A lysine on a loop of the target, a saposin B-type domain-containing protein from percomorph fish, sits in a cluster of aspartates from an antibody's heavy chain. Nearby, the antibody's light chain lies against a target helix bearing glutamates and a phenylalanine. Structures and changes in binding all come from computer prediction, with nothing measured in the lab.

Target: MLTDAEAITFCTLCLFIIKKLESLLPKNMTEDAIKKVMGEVCNLMPEHYKDQCDDFINKYGVEIVEFLLSSAAPHTICTLLHLCLFNEQPVPGLSLLLYS

Starting antibody variable domains: VH: EVKLHQSGAELVNPGASVKISCKAPGYTDDLKNMEWVKQRPGHGLEWIGEIDPEDGDTNYNEKFKDKATFTADTSSNTAYMQLSSLTSDDSAVYYCAKDPFVYWGQGTTVTVSS VL: DIELTQSPSSMYASLGERVTITCKASQDIGRKLNWFQQKPGKSPKTLIYHTRFLRDGVPSRFSGSGSGQDYSLIISSLEFEDMGIYYCLQKKNNSATFGGGTKLELK

A model of the two together, with the target as the first chain:
């Protein structure tokens, strides 16, 4: 069972949001499709993380659109945003953490 | 730093084939297209094409469509490029790169004997 | 296909000098342009992704800018370790092309 005190790193949050965006977008995504999905992605987050998701999208949304259009991988995007270290990996069981 | 590891140098006869490997030390769900590049002295850098390791989709530069064949093995995080019907023009250093062109392999030198 | 023209093809510069290398595309590439450095006998190292984003470990003296067809790599204060060949690279429309390179040598 995960506790309210368990901290999510900026890297873990970034990777989860980017992977969630990718799961909602087709392989040949357009800028308009990305922006539309980004406007809704935080509504799909567990209530516990919606504010953090909104803050993340507000801060990095422009860069995320550009990187997704360039087909950058989630970990690559998050390292280019300086949110993940080069070899940093997400906490195992990330989906379970966010969908309780 | 992500480092892609390519197979070693090849010395081959004209008309033969060679297969170059490129191993990515990452997660398969975090991998994007693997790119392949040719570099010859005096000829610059040429994009050969790419493979999506998740579904096997390939995209070839028209110049290399009859020369190169891409495959991938997701279980080992390894992509492959086969070069066929080798001539002296195929002597070059070949690189792999991913995400796209953020991480590079160390290069594989192919020398076609005359 | 999209052509990339780098300028200059070679240059000499002094330590501490501001260096600018340009890359002009034959059409709008939507800022999908990378810069990489290659030293003799070494693999390429990407410095900048998508026009302006520095990779981890790249010194902050490197920067990139541009839009449309016109892009620049800037070294604000040249250091000895910055000698090498610099390339631009675009990947738009599911194909990639490379600039001809710029050889940067110490004056």
């Amino acid at each position: 069972m995960l506790t309210d005190a368990e901290a999510i790193t900026f890297c873990t949050l970034c990777l989860f949001i980017i992977k969630k965006l990718e799961s909602l977008l087709p392989k040949n995504m357009t800028e308009d499709a990305i922006k539309k999905v980004m406007g809704e992605v935080c509504n799909l987050m567990p209530e516990h993380y919606k504010d953090q998701c909104d803050d993340f999208i507000n801060k990095y949304g422009v860069e995320i659109v550009e990187f997704l259009l360039s087909s950058a991988a989630p970990h690559t995007i998050c390292t280019l945003l300086h949110l993940c270290l080069f070899n940093e990996q997400p906490v195992p069981g990330l989906s379970l953490l966010l969908y309780s | 730093e992500v480092k892609l590891h390519q197979s070693g140098a090849e010395l081959v006869n004209p008309g033969a084939s060679v297969k170059i490997s490129c191993k990515a030390p990452g997660y398969t769900d975090d991998l994007k297209n693997m790119e392949w590049v040719k570099q010859r002295p005096g000829h610059g850098l040429e994009w050969i094409g790419e493979i999506d390791p998740e579904d096997g989709d390939t995209n070839y530069n028209e110049k290399f469509k009859d020369k190169a064949t891409f495959t991938a093995d997701t279980s080992s995080n390894t992509a492959y490029m086969q070069l066929s019907s080798l001539t002296s023009d195929d002597s070059a250093v070949y690189y792999c790169a991913k995400d796209p062109f953020v991480y590079w392999g160390q290069g594989t030198t192919v020398t076609v004997s005359s | 296909d999209i052509e990339l023209t780098q300028s200059p093809s070679s240059m000499y510069a002094s330590l501490g000098e501001r260096v600018t290398i340009t890359c002009k595309a034959s059409q709008d590439i939507g800022r999908k342009l990378n810069w990489f450095q290659q030293k003799p006998g070494k693999s390429p190292k990407t410095l900048i992704y998508h026009t302006r984003f520095l990779r981890d470990g790249v010194p902050s003296r490197f920067s990139g800018s541009g839009s449309g067809q016109d892009y620049s790599l800037i070294i604000s204060s040249l250091e000895f370790e910055d000698m090498g060949i610099y390339y631009c690279l675009q990947k738009k429309n599911n194909s990639a092309t490379f600039g001809g390179g710029t050889k940067l040598e110490l004056k």

Numbering is sequential along each chain, and residues without a heavy-chain or light-chain label belong to the target.

Does heavy-chain V102L reduce predicted affinity? This CDR-H3 valine rests against the target's Thr76. No, affinity seems steady, and the starting design stays. The leucine reaches the same threonine, so its extra carbon appears to add little. Light-chain links to Glu63 and His82 drop out.

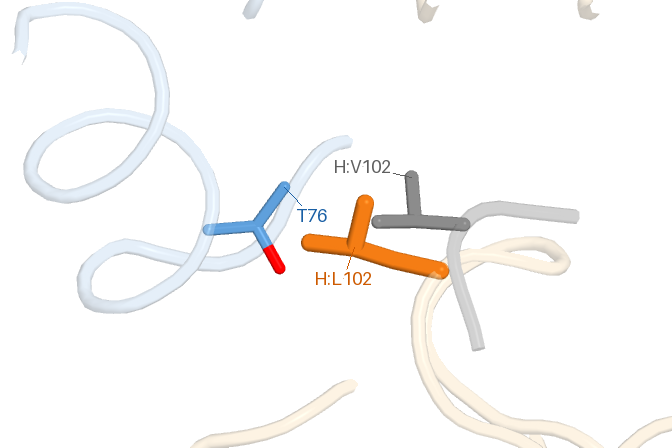
Heavy-chain V102L beside Thr76, with the old side chain in gray, the new one in orange and the target in blue. Here and below, any dashes link polar atoms that lie close in one sampled model; the text follows the consensus of the predictions, so the two can differ.

How does the heavy-chain P53L variant bind compared with the starting design? The proline, in CDR-H2, has no lasting contact with the target. The variant is predicted to bind more tightly and becomes the best design so far. The leucine makes no lasting contact either, while light-chain Asp56 trades His82 for Thr79. The contacts do not explain the gain, though removing a proline may let the loop settle differently.

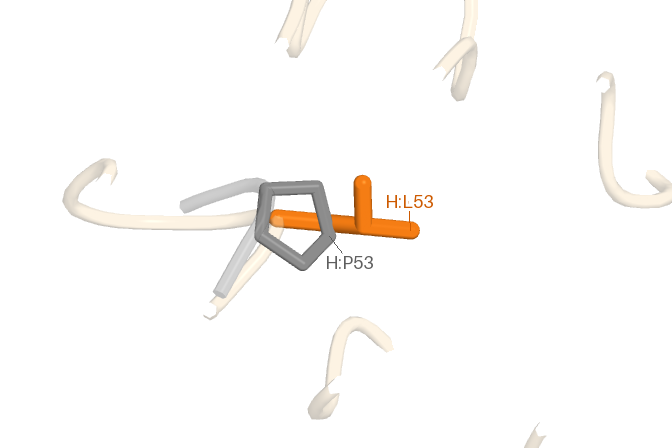
Heavy-chain P53L, with no target residue near enough to draw.

What is the effect of heavy-chain D30G, D55Y and D57M with light-chain F53L? Heavy-chain Asp30 hydrogen-bonds to the backbone of His75, heavy-chain Asp55 and Asp57 form salt bridges with Lys27, and light-chain Phe53 lies against Glu63 and Phe67. Predicted affinity falls sharply, and the set is dropped. The antibody can no longer be placed reliably on the target. Stripping negative charge from around Lys27 is a plausible cause, but the mutations cannot be judged separately.

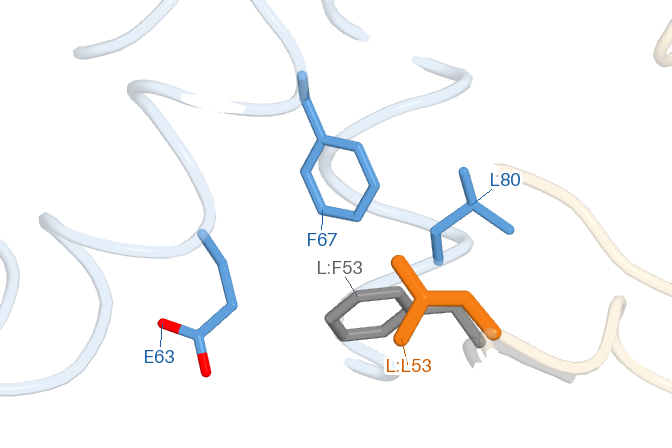
Light-chain F53L with Glu63, Phe67 and Leu80.

Would light-chain K32L be expected to raise or lower binding? This CDR-L1 lysine only grazes Leu69 and Ser70. Lower it, most likely, so it is not kept. The leucine settles against Ser70, and light-chain Asp56 leaves Thr79. In this setting, the nonpolar side chain may gain too little to repay the loss of a positive charge near the acidic helix.

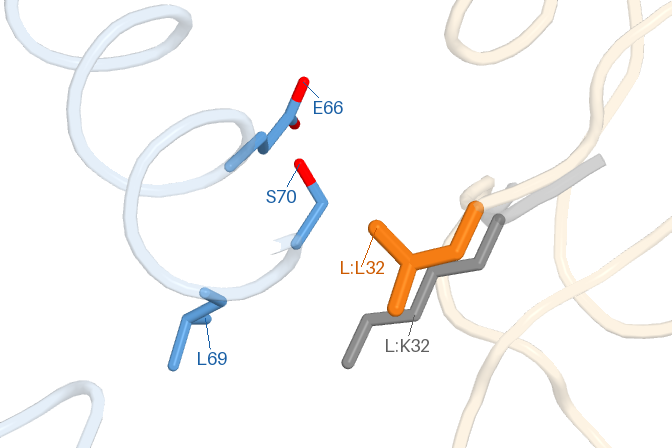
Light-chain K32L with Glu66, Leu69 and Ser70.

Does combining heavy-chain V102L with light-chain K32L and K92I reduce predicted affinity? Heavy-chain Val102 touches Thr76, light-chain Lys32 skims Leu69 and Ser70, and light-chain Lys92, in CDR-L3, has no regular partner. No, affinity seems to increase, and all three are carried forward.

Heavy-chain Leu102 stays on Thr76. Light-chain Leu32 now lies against Glu66 and Leu69, and light-chain Ile92 brushes Leu69. Light-chain Arg52 gains a salt bridge to Glu66, while light-chain Asn93 reaches Asn28 and hydrogen-bonds to the Met29 backbone. Neither leucine helped alone, so the gain may come from K92I or from the combination, perhaps through a nonpolar patch around Leu69.

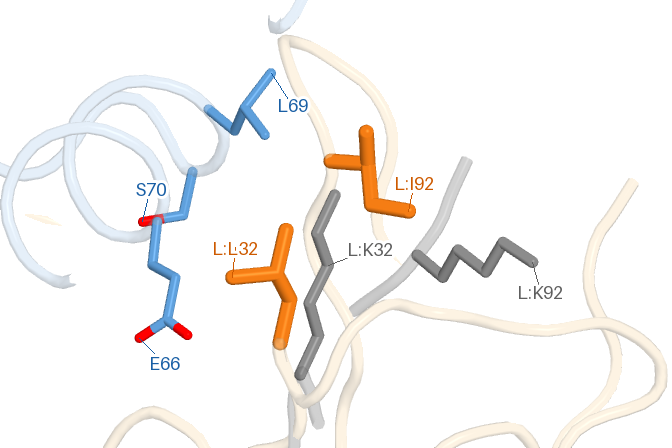
Light-chain K32L and K92I with Glu66, Leu69 and Ser70.

How does the heavy-chain P100G variant compare with the best design so far? This CDR-H3 proline sits against Ala72. The variant is predicted to bind far more weakly and is set aside. Glycine loses that contact, and light-chain Asn93 lets go of Asn28 and Met29. The proline ring probably both fills space and holds the loop in a shape that flexible glycine cannot maintain.

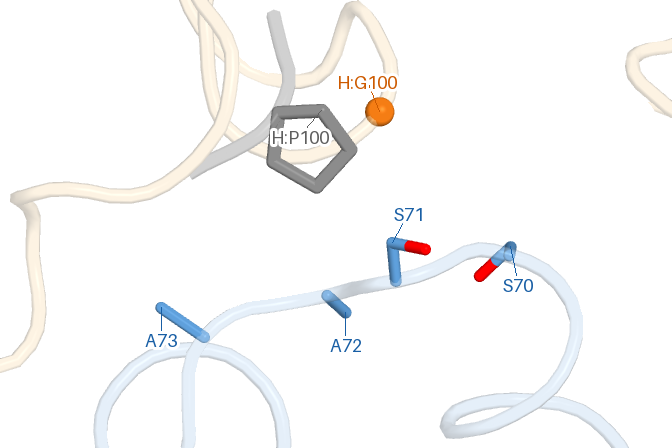
Heavy-chain P100G beside the target stretch from Ser70 to Ala73.

What do light-chain R31N, I92N and N93D do to affinity? In that chain, Arg31 forms a salt bridge with Glu66, Ile92 brushes Leu69, and Asn93 touches Asn28 and hydrogen-bonds to the backbones of Met29 and Leu69. Computed affinity drops steeply, and none is kept. Light-chain Asn31 still hydrogen-bonds to Glu66, but light-chain Asn92 loses touch and light-chain Asp93 makes only glancing contacts. Aspartate lacks asparagine's side-chain hydrogen-bond donor, which may matter here, though all three changes are suspects.

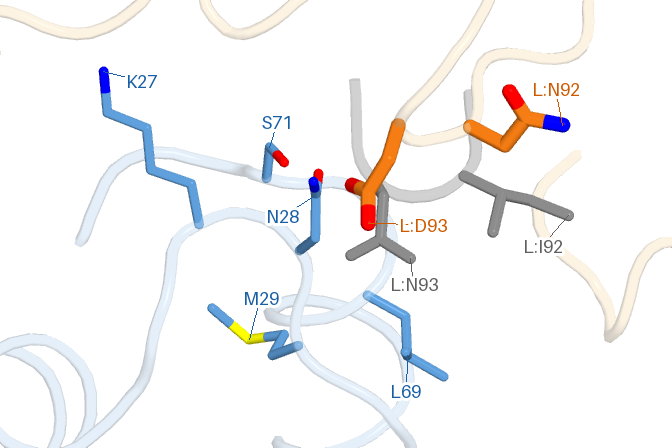
Light-chain N93D and I92N with Lys27, Asn28, Met29, Leu69 and Ser71.

Would heavy-chain D30E and Y103S with light-chain R55Y be expected to raise or lower binding? Heavy-chain Asp30 meets Ala73, Pro74 and the His75 backbone, heavy-chain Tyr103 leans on Phe86, and light-chain Arg55 has no regular partner. Lower it, most likely, so the set is dropped. Heavy-chain Glu30 preserves the bond to His75, light-chain Tyr55 just reaches Leu80, and heavy-chain Ser103 loses contact. The missing aromatic ring is one possible cause.

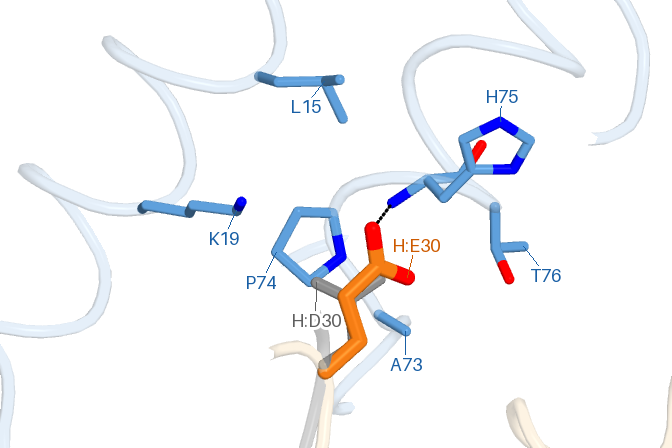
Heavy-chain D30E with Lys19, Ala73, Pro74, His75 and Thr76.

Does light-chain G30L reduce predicted affinity? This CDR-L1 glycine is only just within reach of Glu66. No, affinity seems to increase, and the leucine is carried forward. It lightly touches Glu31, Glu66 and Leu69. It may extend the nonpolar patch near Leu69 or steady its loop, but such faint contacts leave the reason uncertain.

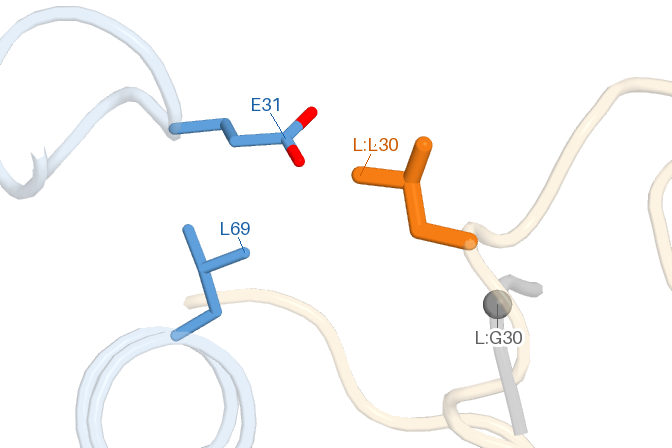
Light-chain G30L with Glu31 and Leu69.

How does the heavy-chain Y103P variant compare with the best design so far? The tyrosine, at the end of CDR-H3, now only skims Thr76 and Phe86. The variant is predicted to bind more weakly and is not kept. Proline makes no lasting contact, and heavy-chain Asp99 comes away from Thr76. That knock-on change suggests the tyrosine helps support the loop, a role poorly suited to proline's constrained backbone.

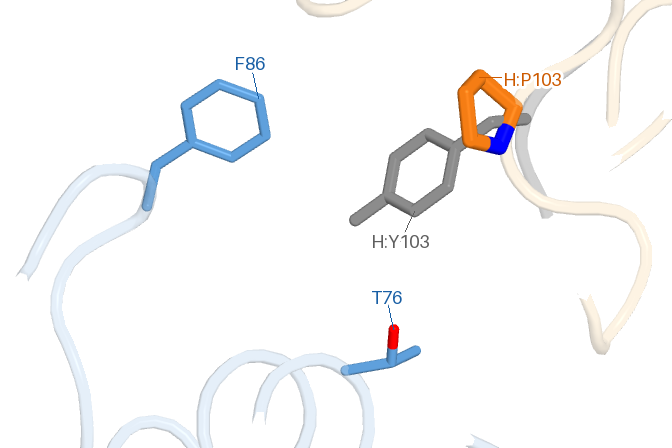
Heavy-chain Y103P with Thr76 and Phe86.

What is the effect of heavy-chain D99L? This CDR-H3 aspartate hydrogen-bonds to Thr76 and the Ala73 backbone. There is no discernible effect on predicted affinity, and the aspartate stays. Leucine rests against Ser71 instead, while heavy-chain Asp30 takes over hydrogen bonding to Thr76 and heavy-chain Pro100 reaches Leu80. The neighbors appear to make up for what is lost.

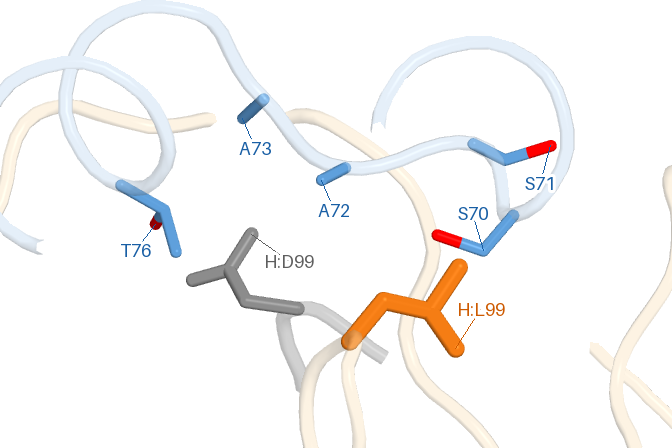
Heavy-chain D99L with Ser70, Ser71, Ala72, Ala73 and Thr76.

Would heavy-chain K32W and D99M with light-chain H50Y and N93K be expected to raise or lower binding? Heavy-chain Lys32 forms a salt bridge with Glu22, and heavy-chain Asp99 bonds to Ala73 and Thr76. Light-chain His50 meets Glu66, Phe67 and Ser70, and light-chain Asn93 meets Asn28, Met29 and Leu69. Lower it greatly, most likely, and the set is dropped. No dependable binding position emerges. Replacing several polar partners with bulkier side chains may disrupt the fit, but no single mutation can be blamed.

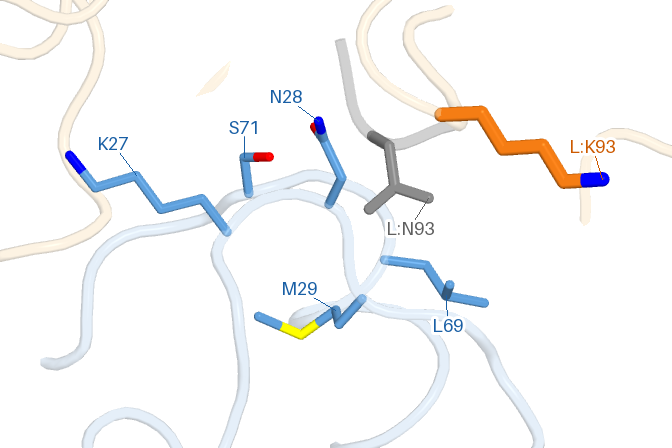
Light-chain N93K with Lys27, Asn28, Met29, Leu69 and Ser71.

Does light-chain R31Y reduce predicted affinity? The arginine pairs with Glu66 in a salt bridge. No, affinity seems steady, and the arginine is retained. Tyrosine only brushes Glu66, while heavy-chain Tyr103 gains contact with Thr76. The bridge looks dispensable, perhaps because light-chain Arg52 also pairs with that glutamate.

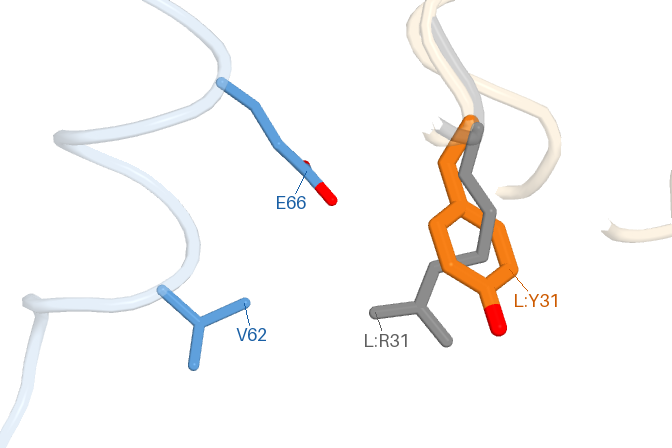
Light-chain R31Y with Val62 and Glu66.

How does a variant with heavy-chain L31S and L102I plus light-chain F53Y and N94G compare with the best design so far? Heavy-chain Leu31 has no regular partner, heavy-chain Leu102 now rests on Leu80, light-chain Phe53 meets Glu63, and light-chain Asn94 grazes Asn28. The variant is predicted to bind more tightly, and all four are carried forward.

Heavy-chain Ile102 spans Thr76 and Leu80, and heavy-chain Tyr103 settles against Thr76. Light-chain Tyr53 stays on Glu63, while heavy-chain Ser31 and light-chain Gly94 make no lasting contact. A snugger fit around Thr76 could explain the gain, though the credit belongs to the set.

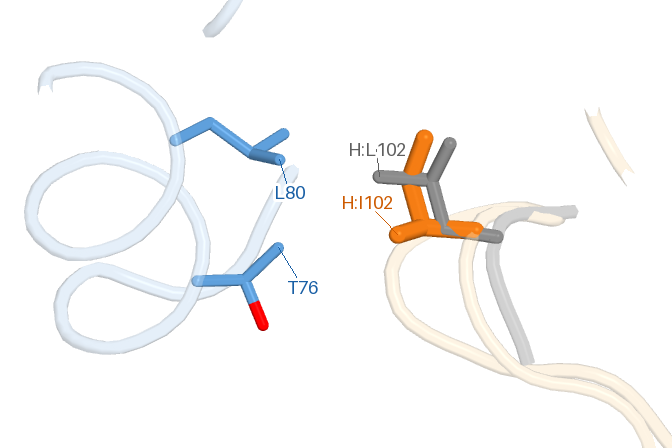
Heavy-chain L102I with Thr76 and Leu80.

What does heavy-chain Y27N do to affinity? This CDR-H1 tyrosine lies against Asn87. Computed affinity is essentially unchanged, and the tyrosine stays. Asparagine only skims Asn87 and Gln89, which suggests that a ring against this target loop contributes little.

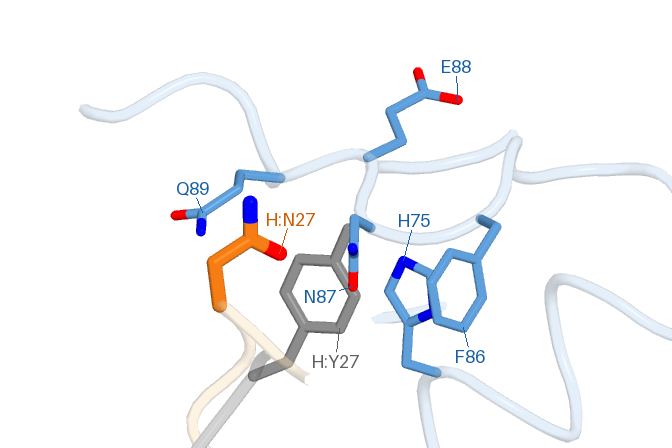
Heavy-chain Y27N with His75, Phe86, Asn87, Glu88 and Gln89.

Would light-chain Y49D be expected to raise or lower binding? This framework tyrosine lies across Phe67 and Leu80. Lower it by a wide margin, most likely, so it is discarded. Aspartate still meets Leu80 but loses Phe67, and heavy-chain Lys32 loses its bridge to Glu22. A small charged group probably suits this hydrophobic surface poorly and shifts the wider interface.

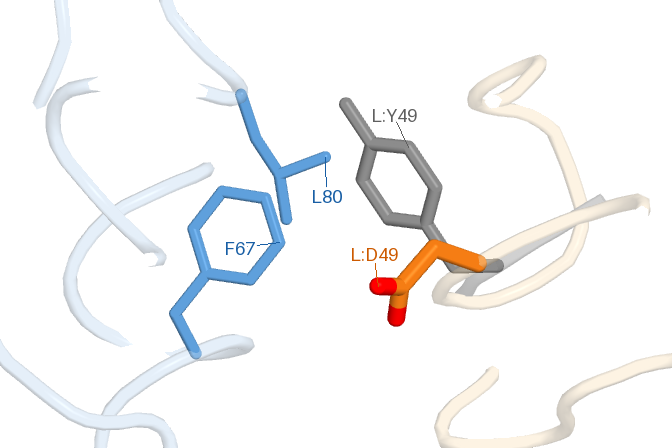
Light-chain Y49D with Phe67 and Leu80.

Do heavy-chain D29E, D99R and Y103H with light-chain H50A reduce predicted affinity? Heavy-chain Asp29 forms a salt bridge with Lys19, and heavy-chain Asp99 and Tyr103 meet Thr76. Light-chain His50 lies against Glu66 and Phe67 and hydrogen-bonds to Ser70. Yes, affinity seems to decrease greatly, and the set is dropped. The modelled complex is too uncertain to show contacts. Crowding from the arginine or a gap left by the histidine could contribute, but neither is tested alone.

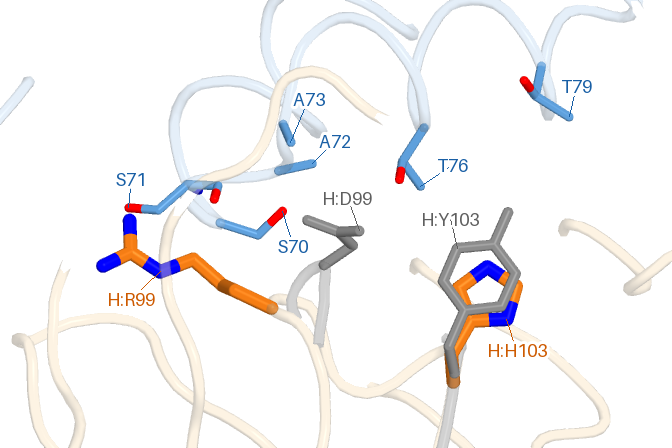
Heavy-chain D99R and Y103H, laid onto the earlier design's pose, with Ser70 to Ala73, Thr76 and Thr79.

How does the light-chain D56L variant compare with the best design so far? This CDR-L2 aspartate hydrogen-bonds to His82. The variant is predicted to bind about as well, and the aspartate stays. Leucine has no regular partner, while heavy-chain Tyr27 gains a backbone hydrogen bond with Gln89. The His82 bond, which has come and gone in earlier rounds, probably matters little.

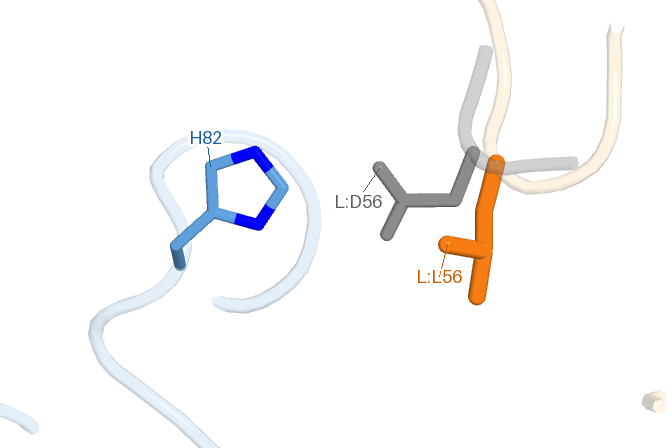
Light-chain D56L with His82.

The best design overall carries heavy-chain L31S, P53L and V102I and light-chain G30L, K32L, F53Y, K92I and N94G. It is predicted to bind far better than the start, with a confidently modelled interface.

Its sequence: VH: EVKLHQSGAELVNPGASVKISCKAPGYTDDSKNMEWVKQRPGHGLEWIGEIDLEDGDTNYNEKFKDKATFTADTSSNTAYMQLSSLTSDDSAVYYCAKDPFIYWGQGTTVTVSS VL: DIELTQSPSSMYASLGERVTITCKASQDILRLLNWFQQKPGKSPKTLIYHTRYLRDGVPSRFSGSGSGQDYSLIISSLEFEDMGIYYCLQKINGSATFGGGTKLELK

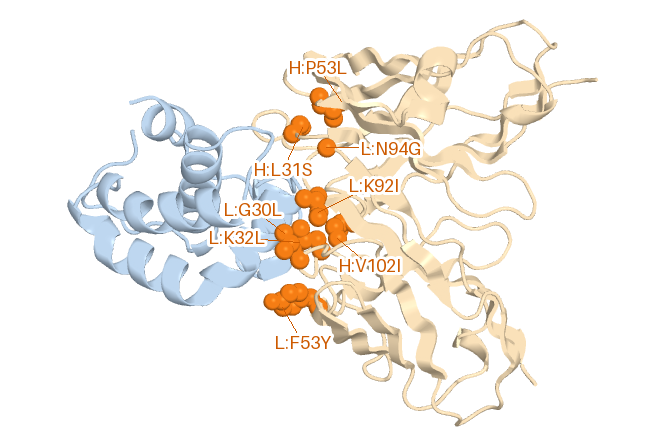
The whole final complex, with the target pale blue, the antibody pale orange and side chains that differ from the start as orange spheres.

The predictions favor a hydrophobic center against this target: light-chain Tyr49 over Phe67 and Leu80, with heavy-chain Pro100, Ile102 and Tyr103 along the surface from Ser70 to Leu80. Near Leu69, they favor nonpolar side chains at light-chain positions 30, 32 and 92, although the leucine at 32 succeeds only in combination.

Around that center, the favored designs keep matched polar partners. Heavy-chain Asp52, Asp55 and Asp57 surround Lys27, heavy-chain Asp29 faces Lys19, and heavy-chain Lys32 faces Glu22. Heavy-chain Asp30 bonds to the His75 backbone, light-chain His50 to Ser70, and light-chain Asn93 to the Met29 backbone. These are never changed singly, so their individual worth is uncertain. Heavy-chain positions 27 and 99 and light-chain positions 31 and 56 each tolerate a substitution.

The predictions argue against an aspartate at light-chain position 49, a glycine at heavy-chain position 100, a proline at heavy-chain position 103, and replacing several polar partners at once.